User: How does a minibinder grip a β-sheet surface where greasy side chains lie among charged ones, which are costly to pull away from water? The target is the acyl-coenzyme A thioesterase PaaI from Bacillota.

Target sequence: MENEDLTGVFAKTIEENEFMKMMGLEAIEVRRGYAKCRIKMDKKFCNPYGTLHGGMLYSLADITAGFAACSYGPKAVTVDGDLHFLNPAIRTEYVYCEAKEQRRGNDLSVFGVEIMNDRDKILDTGTFTYFNIH

Starting binder: HRKSLEEIVEENMNELFRRAKRTGAEFAVAKQRQYLFVLKRYEDGSAKATVLDHRTLKEYGLQVTPEQLLEKEDEVVREFVEGAKRVLQ

Advisor: It has to cover the nonpolar patches while leaving the charges solvated or paired. This binder presents a sheet of its own to the site. All structures and outcomes here are computed predictions, with no experiment behind them. Each variant carries binder mutations made on the incumbent, the best design so far, and is judged against it.

User: Binder K31, on the first strand, forms salt bridges with target D80 and D82. Does the K31→Y variant bind worse than the starting design?

Advisor: Yes, it is predicted to be worse, so K31 stays. No reliable bound arrangement emerges, but a neutral tyrosine presumably cannot replace a positive charge beside those aspartates.

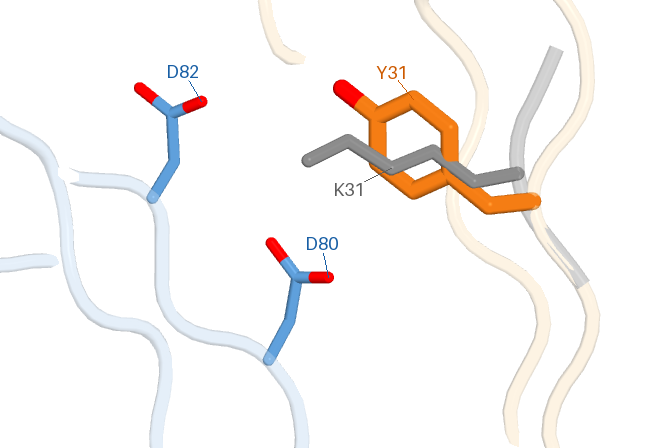
K31→Y is shown with target D80 and D82, with the old side chain gray, the new one orange and target residues blue. Here and below, any dashes link polar atoms that lie close in one sampled model; a bond that most other predictions lack is treated as absent in the text.

User: Binder Y42, on the second strand, only grazes target F131. Is Y42→M harmful or helpful to the complex?

Advisor: Neither; the prediction is roughly neutral, and the incumbent stands. Methionine finds no lasting partner, and binder E59 stops leaning on target R103. The tyrosine's glancing contact seems dispensable.

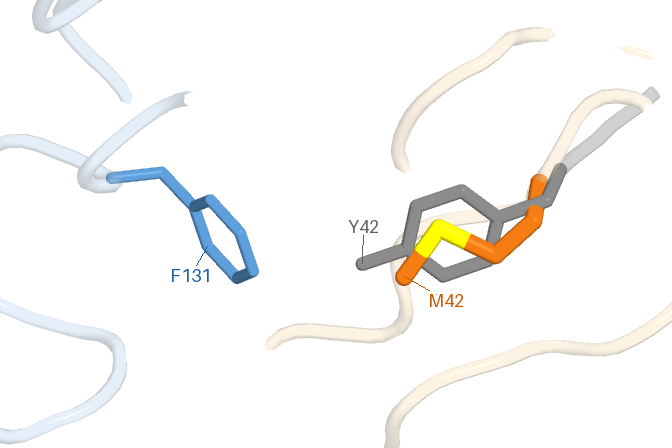
Y42→M is shown with target F131.

User: Binder L69, in the second helix, has no stable contact with the target. Does L69→H strengthen the hold?

Advisor: No, predicted binding stays about where it was, and L69 remains. Histidine doesn't engage the target either. Binder E59 again loses its packing against target R103, at no evident cost.

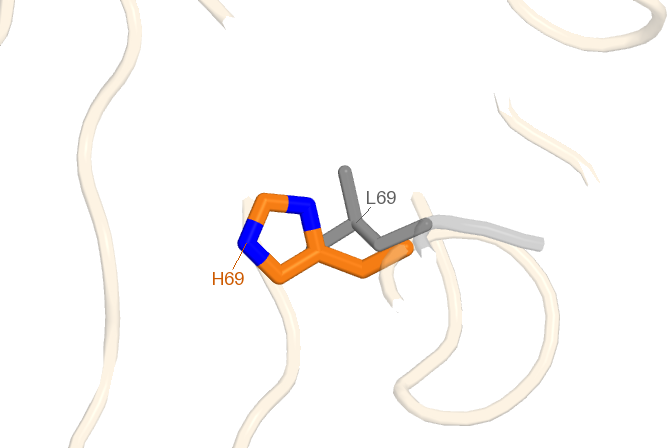
L69→H is shown with no target residue near enough to draw.

User: Tell me whether K31→E, at the lysine that pairs with target D80 and D82, affects binding.

Advisor: It seems to: predicted binding weakens, and the mutation is dropped. The variant's placement is uncertain, but glutamate would likely turn attraction to the aspartates into repulsion.

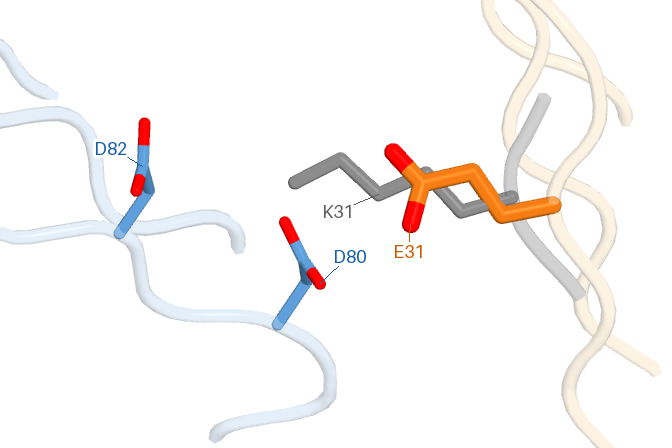
K31→E is shown with target D80 and D82.

User: Binder V29, on the first strand, just brushes target V79. Is V29→I worse than the incumbent?

Advisor: No, they are comparable in the predictions, so V29 stays. The larger isoleucine does settle against target V79, but the added contact brings no clear benefit.

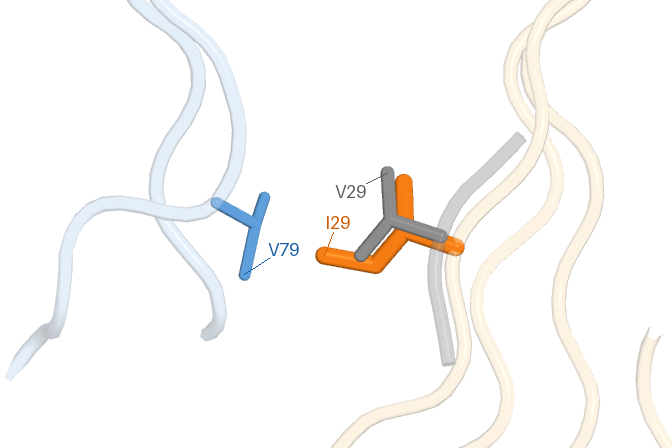
V29→I is shown with target V79.

User: Binder L36 touches target D80 and T129, binder K40 meets target F131, and binder L57 lies against target Q102, R103 and V110. Does L36→I + K40→E + L57→F harm or help?

Advisor: It does great harm to predicted binding and is discarded. The binder has no dependable position on the target. Altered shapes or the reversed charge could be responsible, but no single mutation can be blamed.

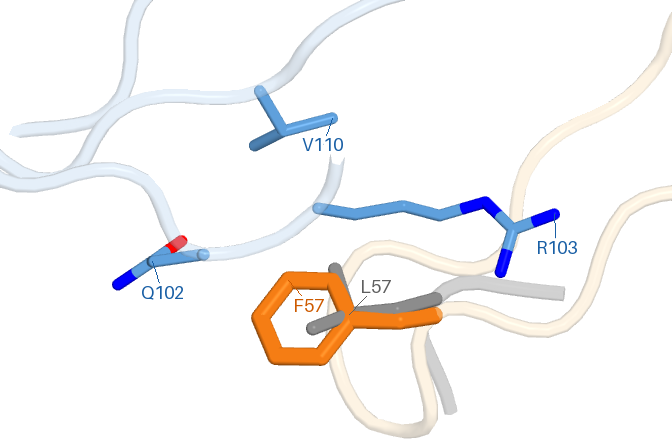
L57→F is shown with target Q102, R103 and V110.

User: Binder E59, on the fourth strand, forms a salt bridge with target R103 and hydrogen bonds to the backbone of target D107 and L108. Does K31→Y + L36→H + E59→N, which also replaces the residues against target D80, strengthen the hold?

Advisor: No, predicted binding gets far weaker, and the incumbent stands. The new contacts cannot be assigned reliably. K31→Y is unfavorable alone, and the larger drop suggests that one or both companions add to the damage.

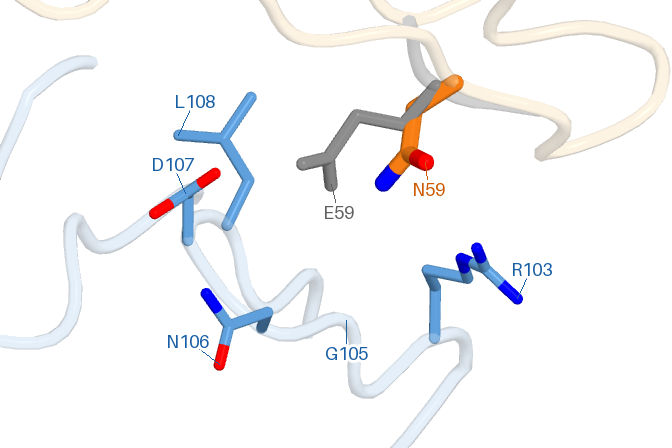
E59→N is shown with target R103, D107 and L108.

User: Binder L57, on the fourth strand, covers target Q102, R103 and V110 and makes a backbone hydrogen bond to R103. Tell me whether L57→W affects binding.

Advisor: It doesn't appear to in the predictions, so L57 stays. Tryptophan keeps those contacts. Binder V38, T50 and H54 gain packing, while H54 loses its hydrogen bond to target T129, so gains and losses may cancel.

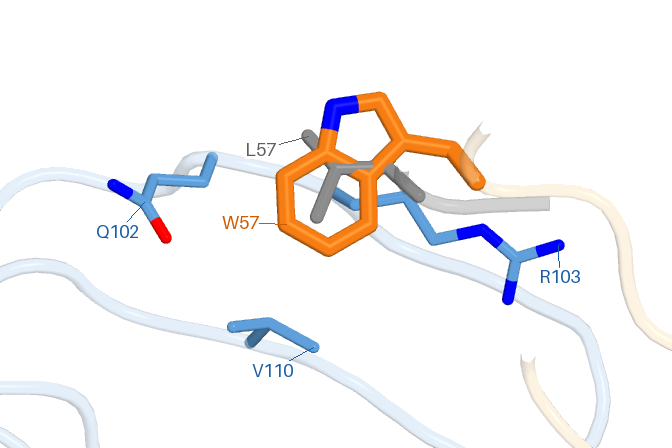
L57→W is shown with target Q102, R103 and V110.

User: Binder L52, on the third strand, nestles against target L108 and V110. Is the L52→K variant a poorer binder?

Advisor: Yes, it is predicted to be far poorer, and L52 is retained. No convincing complex emerges. Lysine would probably bury a charge against nonpolar side chains, with the positive target R103 nearby.

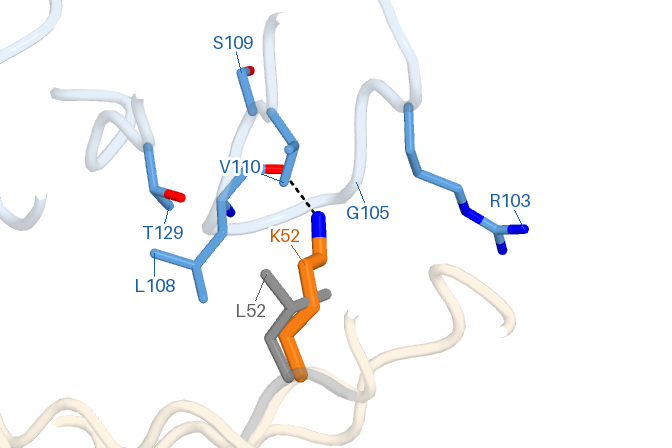
L52→K is shown with target R103, L108, V110 and T129.

User: Binder E59 pairs with target R103 and bonds to the target backbone, while sitting near the acidic target D107. Is E59→M harmful or helpful?

Advisor: Helpful, according to the prediction, and this variant becomes the incumbent. Methionine lies against target R103, G105 and L108, and binder V38 also reaches L108. Nonpolar contact and relief from repulsion by D107 plausibly outweigh the lost salt bridge and hydrogen bonds.

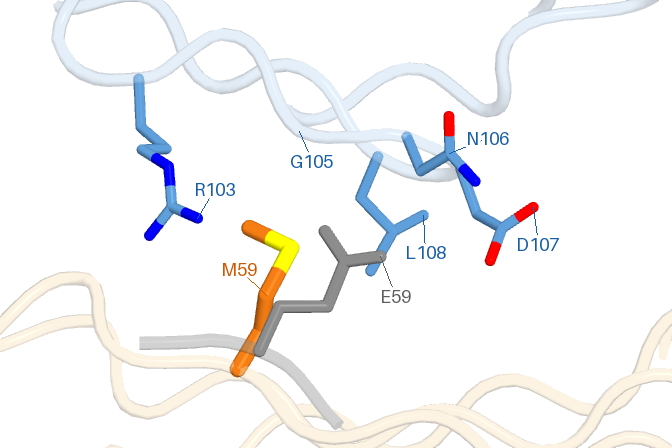
E59→M is shown with target R103, G105, D107 and L108.

User: Does K31→Q, which puts a neutral amide in place of the charge facing target D80 and D82, strengthen the hold?

Advisor: No, computed binding gets weaker, so K31 stays. Glutamine hardly reaches D80, the salt bridges vanish, and binder H54 loses its hydrogen bond to target T129. Together with tyrosine and glutamate, this suggests that the position needs positive charge, and polarity alone is insufficient.

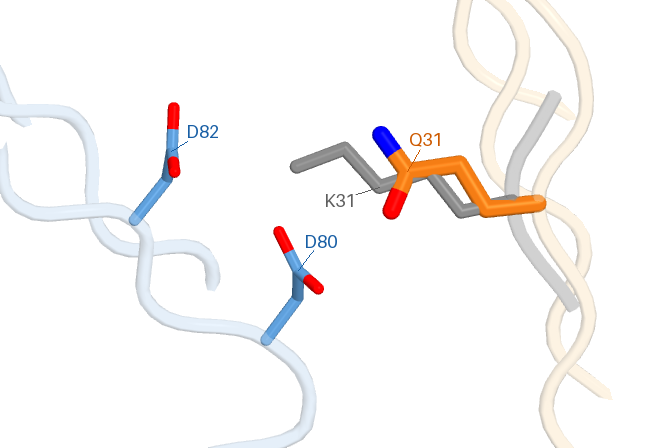
K31→Q is shown with target D80 and D82.

User: Binder K48, on the third strand, forms a salt bridge with target D107. Tell me whether K48→R makes a difference.

Advisor: It seems to: predicted binding improves, and R48 is carried forward. Arginine keeps the bridge and also touches target F131, while binder T50 gains packing against D107. Its broad, flat guanidinium group probably lets it serve both the carboxylate and the aromatic ring.

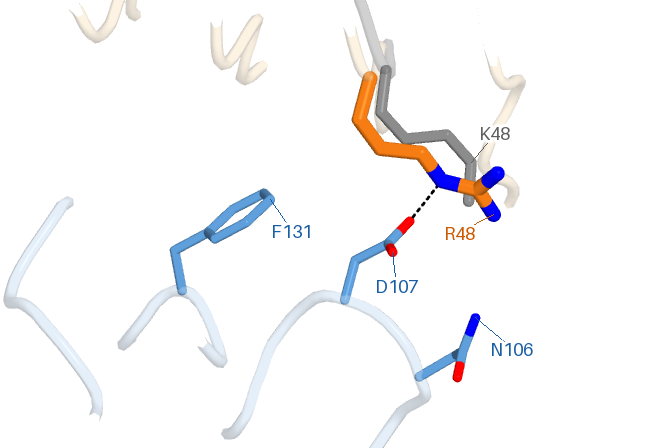
K48→R is shown with target N106, D107 and F131.

User: Nearby, binder T50 hydrogen-bonds to target D107 and rests against both it and target L108. Is T50→V worse than the incumbent?

Advisor: No, it is predicted to be better, and it takes over. Valine keeps both neighbors without the hydrogen bond. Binder L57 picks up contact with target V110, while binder V38 loses target L108. A methyl may suit this partly greasy spot better than a hydroxyl that must shed water.

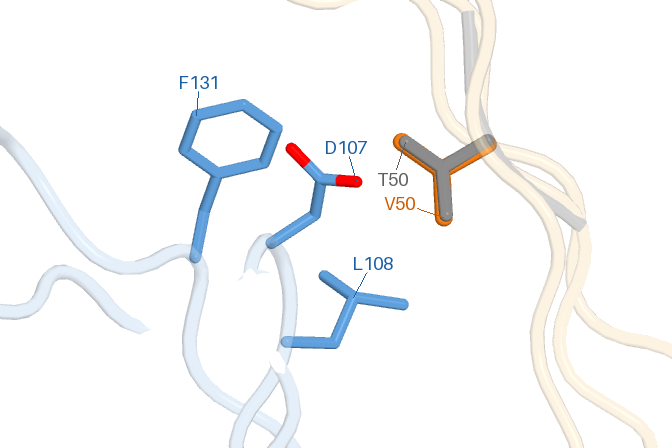
T50→V is shown with target D107, L108 and F131.

User: Binder N14, in the first helix, has no persistent target partner. Does N14→H harm or help the complex?

Advisor: Neither; it is computed to be about neutral and is not adopted. Histidine also stays out of the interface, which likely explains the indifference.

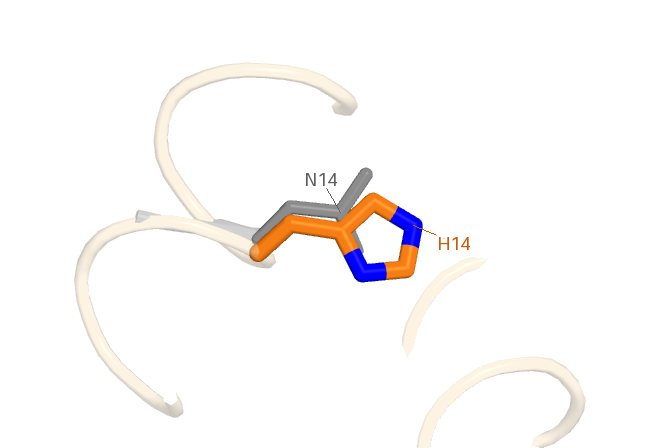
N14→H is shown with no target residue near enough to draw.

User: Binder L70, in the second helix, also lacks a regular target contact. Does L70→E strengthen the hold?

Advisor: No, modelled binding is roughly unchanged, and the incumbent stands. Glutamate doesn't engage the target. The bridge from binder K31 to target D82, present at the start, reappears here, so it seems to come and go.

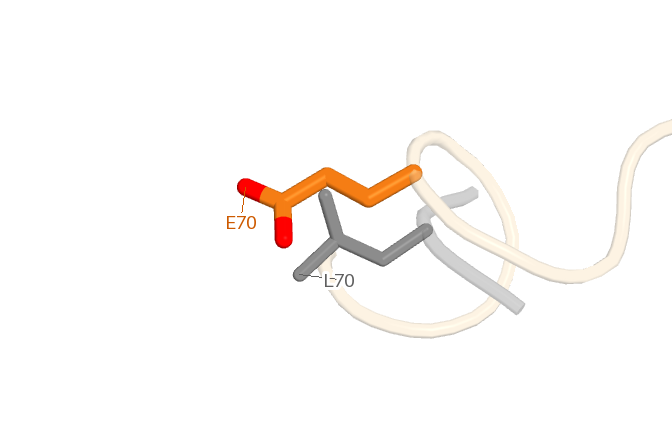
L70→E is shown with no target residue near enough to draw.

User: Binder L16, in the first helix, is off the interface like N14 and L70. Tell me whether N14→H + L16→A + L70→E affects binding.

Advisor: It seems to: predicted binding improves, and all three mutations join the incumbent. None of the new residues holds onto the target, so contacts don't explain the gain. The other two are neutral alone, but L16→A is not tried alone, so its effect cannot be separated from a joint one.

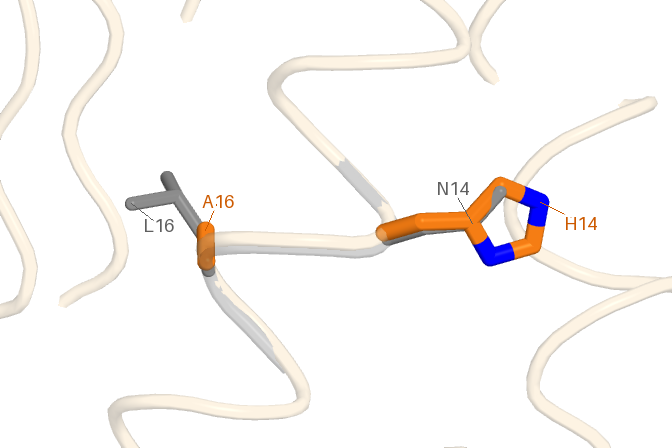
N14→H and L16→A are shown with no target residue near enough to draw.

User: Binder L36, on the second strand, sits against target D80 and T129. Does the L36→F variant bind worse?

Advisor: Yes, worse in the prediction, so L36 stays. The ring meets target V79 and D80 but leaves T129. Binder K31 and V38 lose packing against target D80 and V79 respectively, and binder H54 loses its hydrogen bond. The extra bulk probably displaces its neighbors.

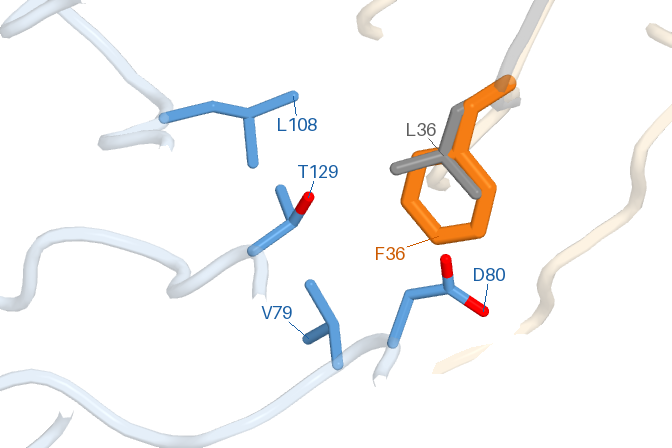
L36→F is shown with target V79, D80, L108 and T129.

User: Binder K40 lies along target F131 and I133, binder R48 spans target D107 and F131, and binder L57 covers target Q102, R103 and V110. Is K40→F + R48→N + L57→Q harmful or helpful?

Advisor: Very harmful to predicted binding, so the incumbent stands. Of those target partners, F40 keeps only F131, Q57 only R103, and N48 none. The binder shifts, bringing its F17 against target D107, L108 and F131, while its V38 and V50 lose contacts. The missing salt bridge may contribute, but the mutations' effects cannot be separated.

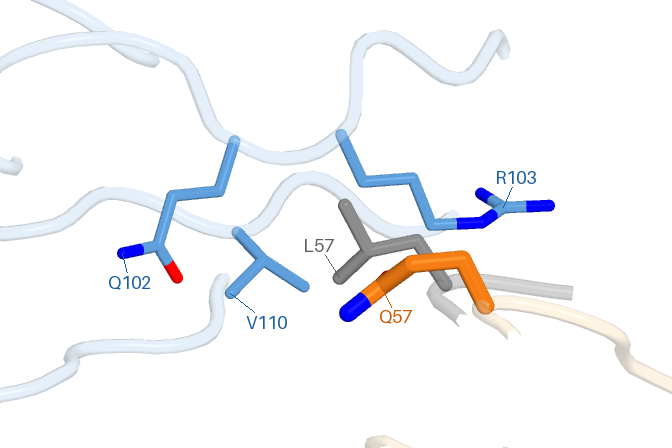
L57→Q is shown with target Q102, R103 and V110.

User: Does R48→H, replacing the arginine that pairs with target D107 and touches target F131, strengthen the hold?

Advisor: No, binding is expected to weaken, and R48 stays. Histidine touches D107 and hydrogen-bonds to it, but loses the salt bridge and F131. Being shorter and mostly neutral, it likely lacks both arginine's reach and its charge.

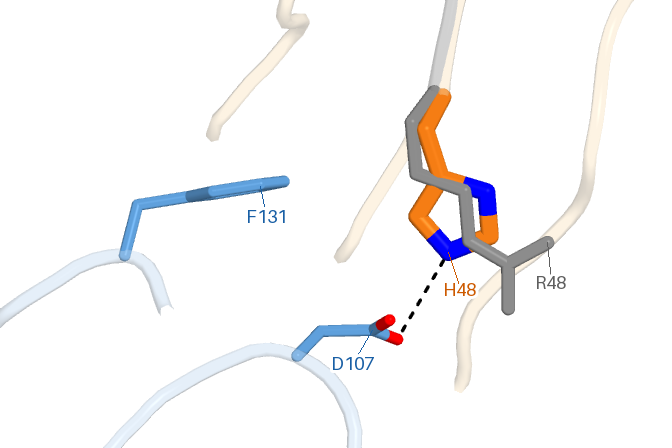
R48→H is shown with target D107 and F131.

User: Which design is best overall, and what does this target want from a binder?

Advisor: The best carries N14→H + L16→A + K48→R + T50→V + E59→M + L70→E. It is predicted to bind far better than the start, with a confidently modelled interface.

Final binder: HRKSLEEIVEENMHEAFRRAKRTGAEFAVAKQRQYLFVLKRYEDGSARAVVLDHRTLKMYGLQVTPEQLEEKEDEVVREFVEGAKRVLQ

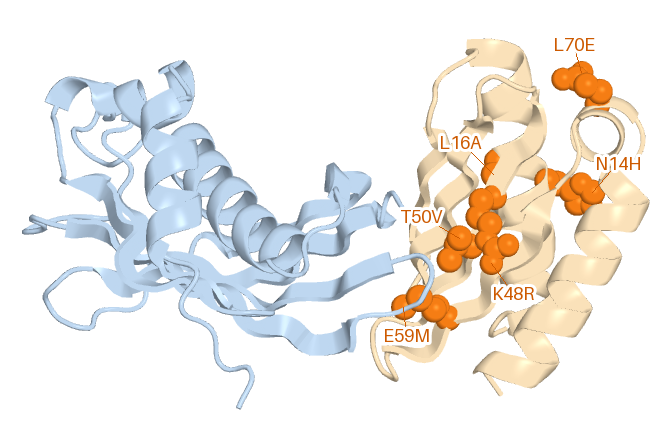
The final complex is shown with the target pale blue, the binder pale orange and the side chains that differ from the start as orange spheres.

The predictions favor a nonpolar sheet face with positive charges placed opposite the target's aspartates. That means lysine at binder position 31 for target D80 and D82, and arginine at 48 for target D107 and F131. Around target L108 they favor hydrophobic binder residues, V50, L52 and M59, even where polar bonds are given up. Binder position 36 prefers leucine to phenylalanine, while 57 accepts leucine or tryptophan.

Binder F27, V38 and K40 together cover target V77, V79, F131 and I133, and binder H54 hydrogen-bonds to target T129, though no variant tests these positions individually. The helix mutations are favored as a set, for unclear reasons.

The predictions argue against removing the positive charge at binder position 31 or 48, putting lysine at 52, crowding 36, or leaving an acid at 59 beside target D107.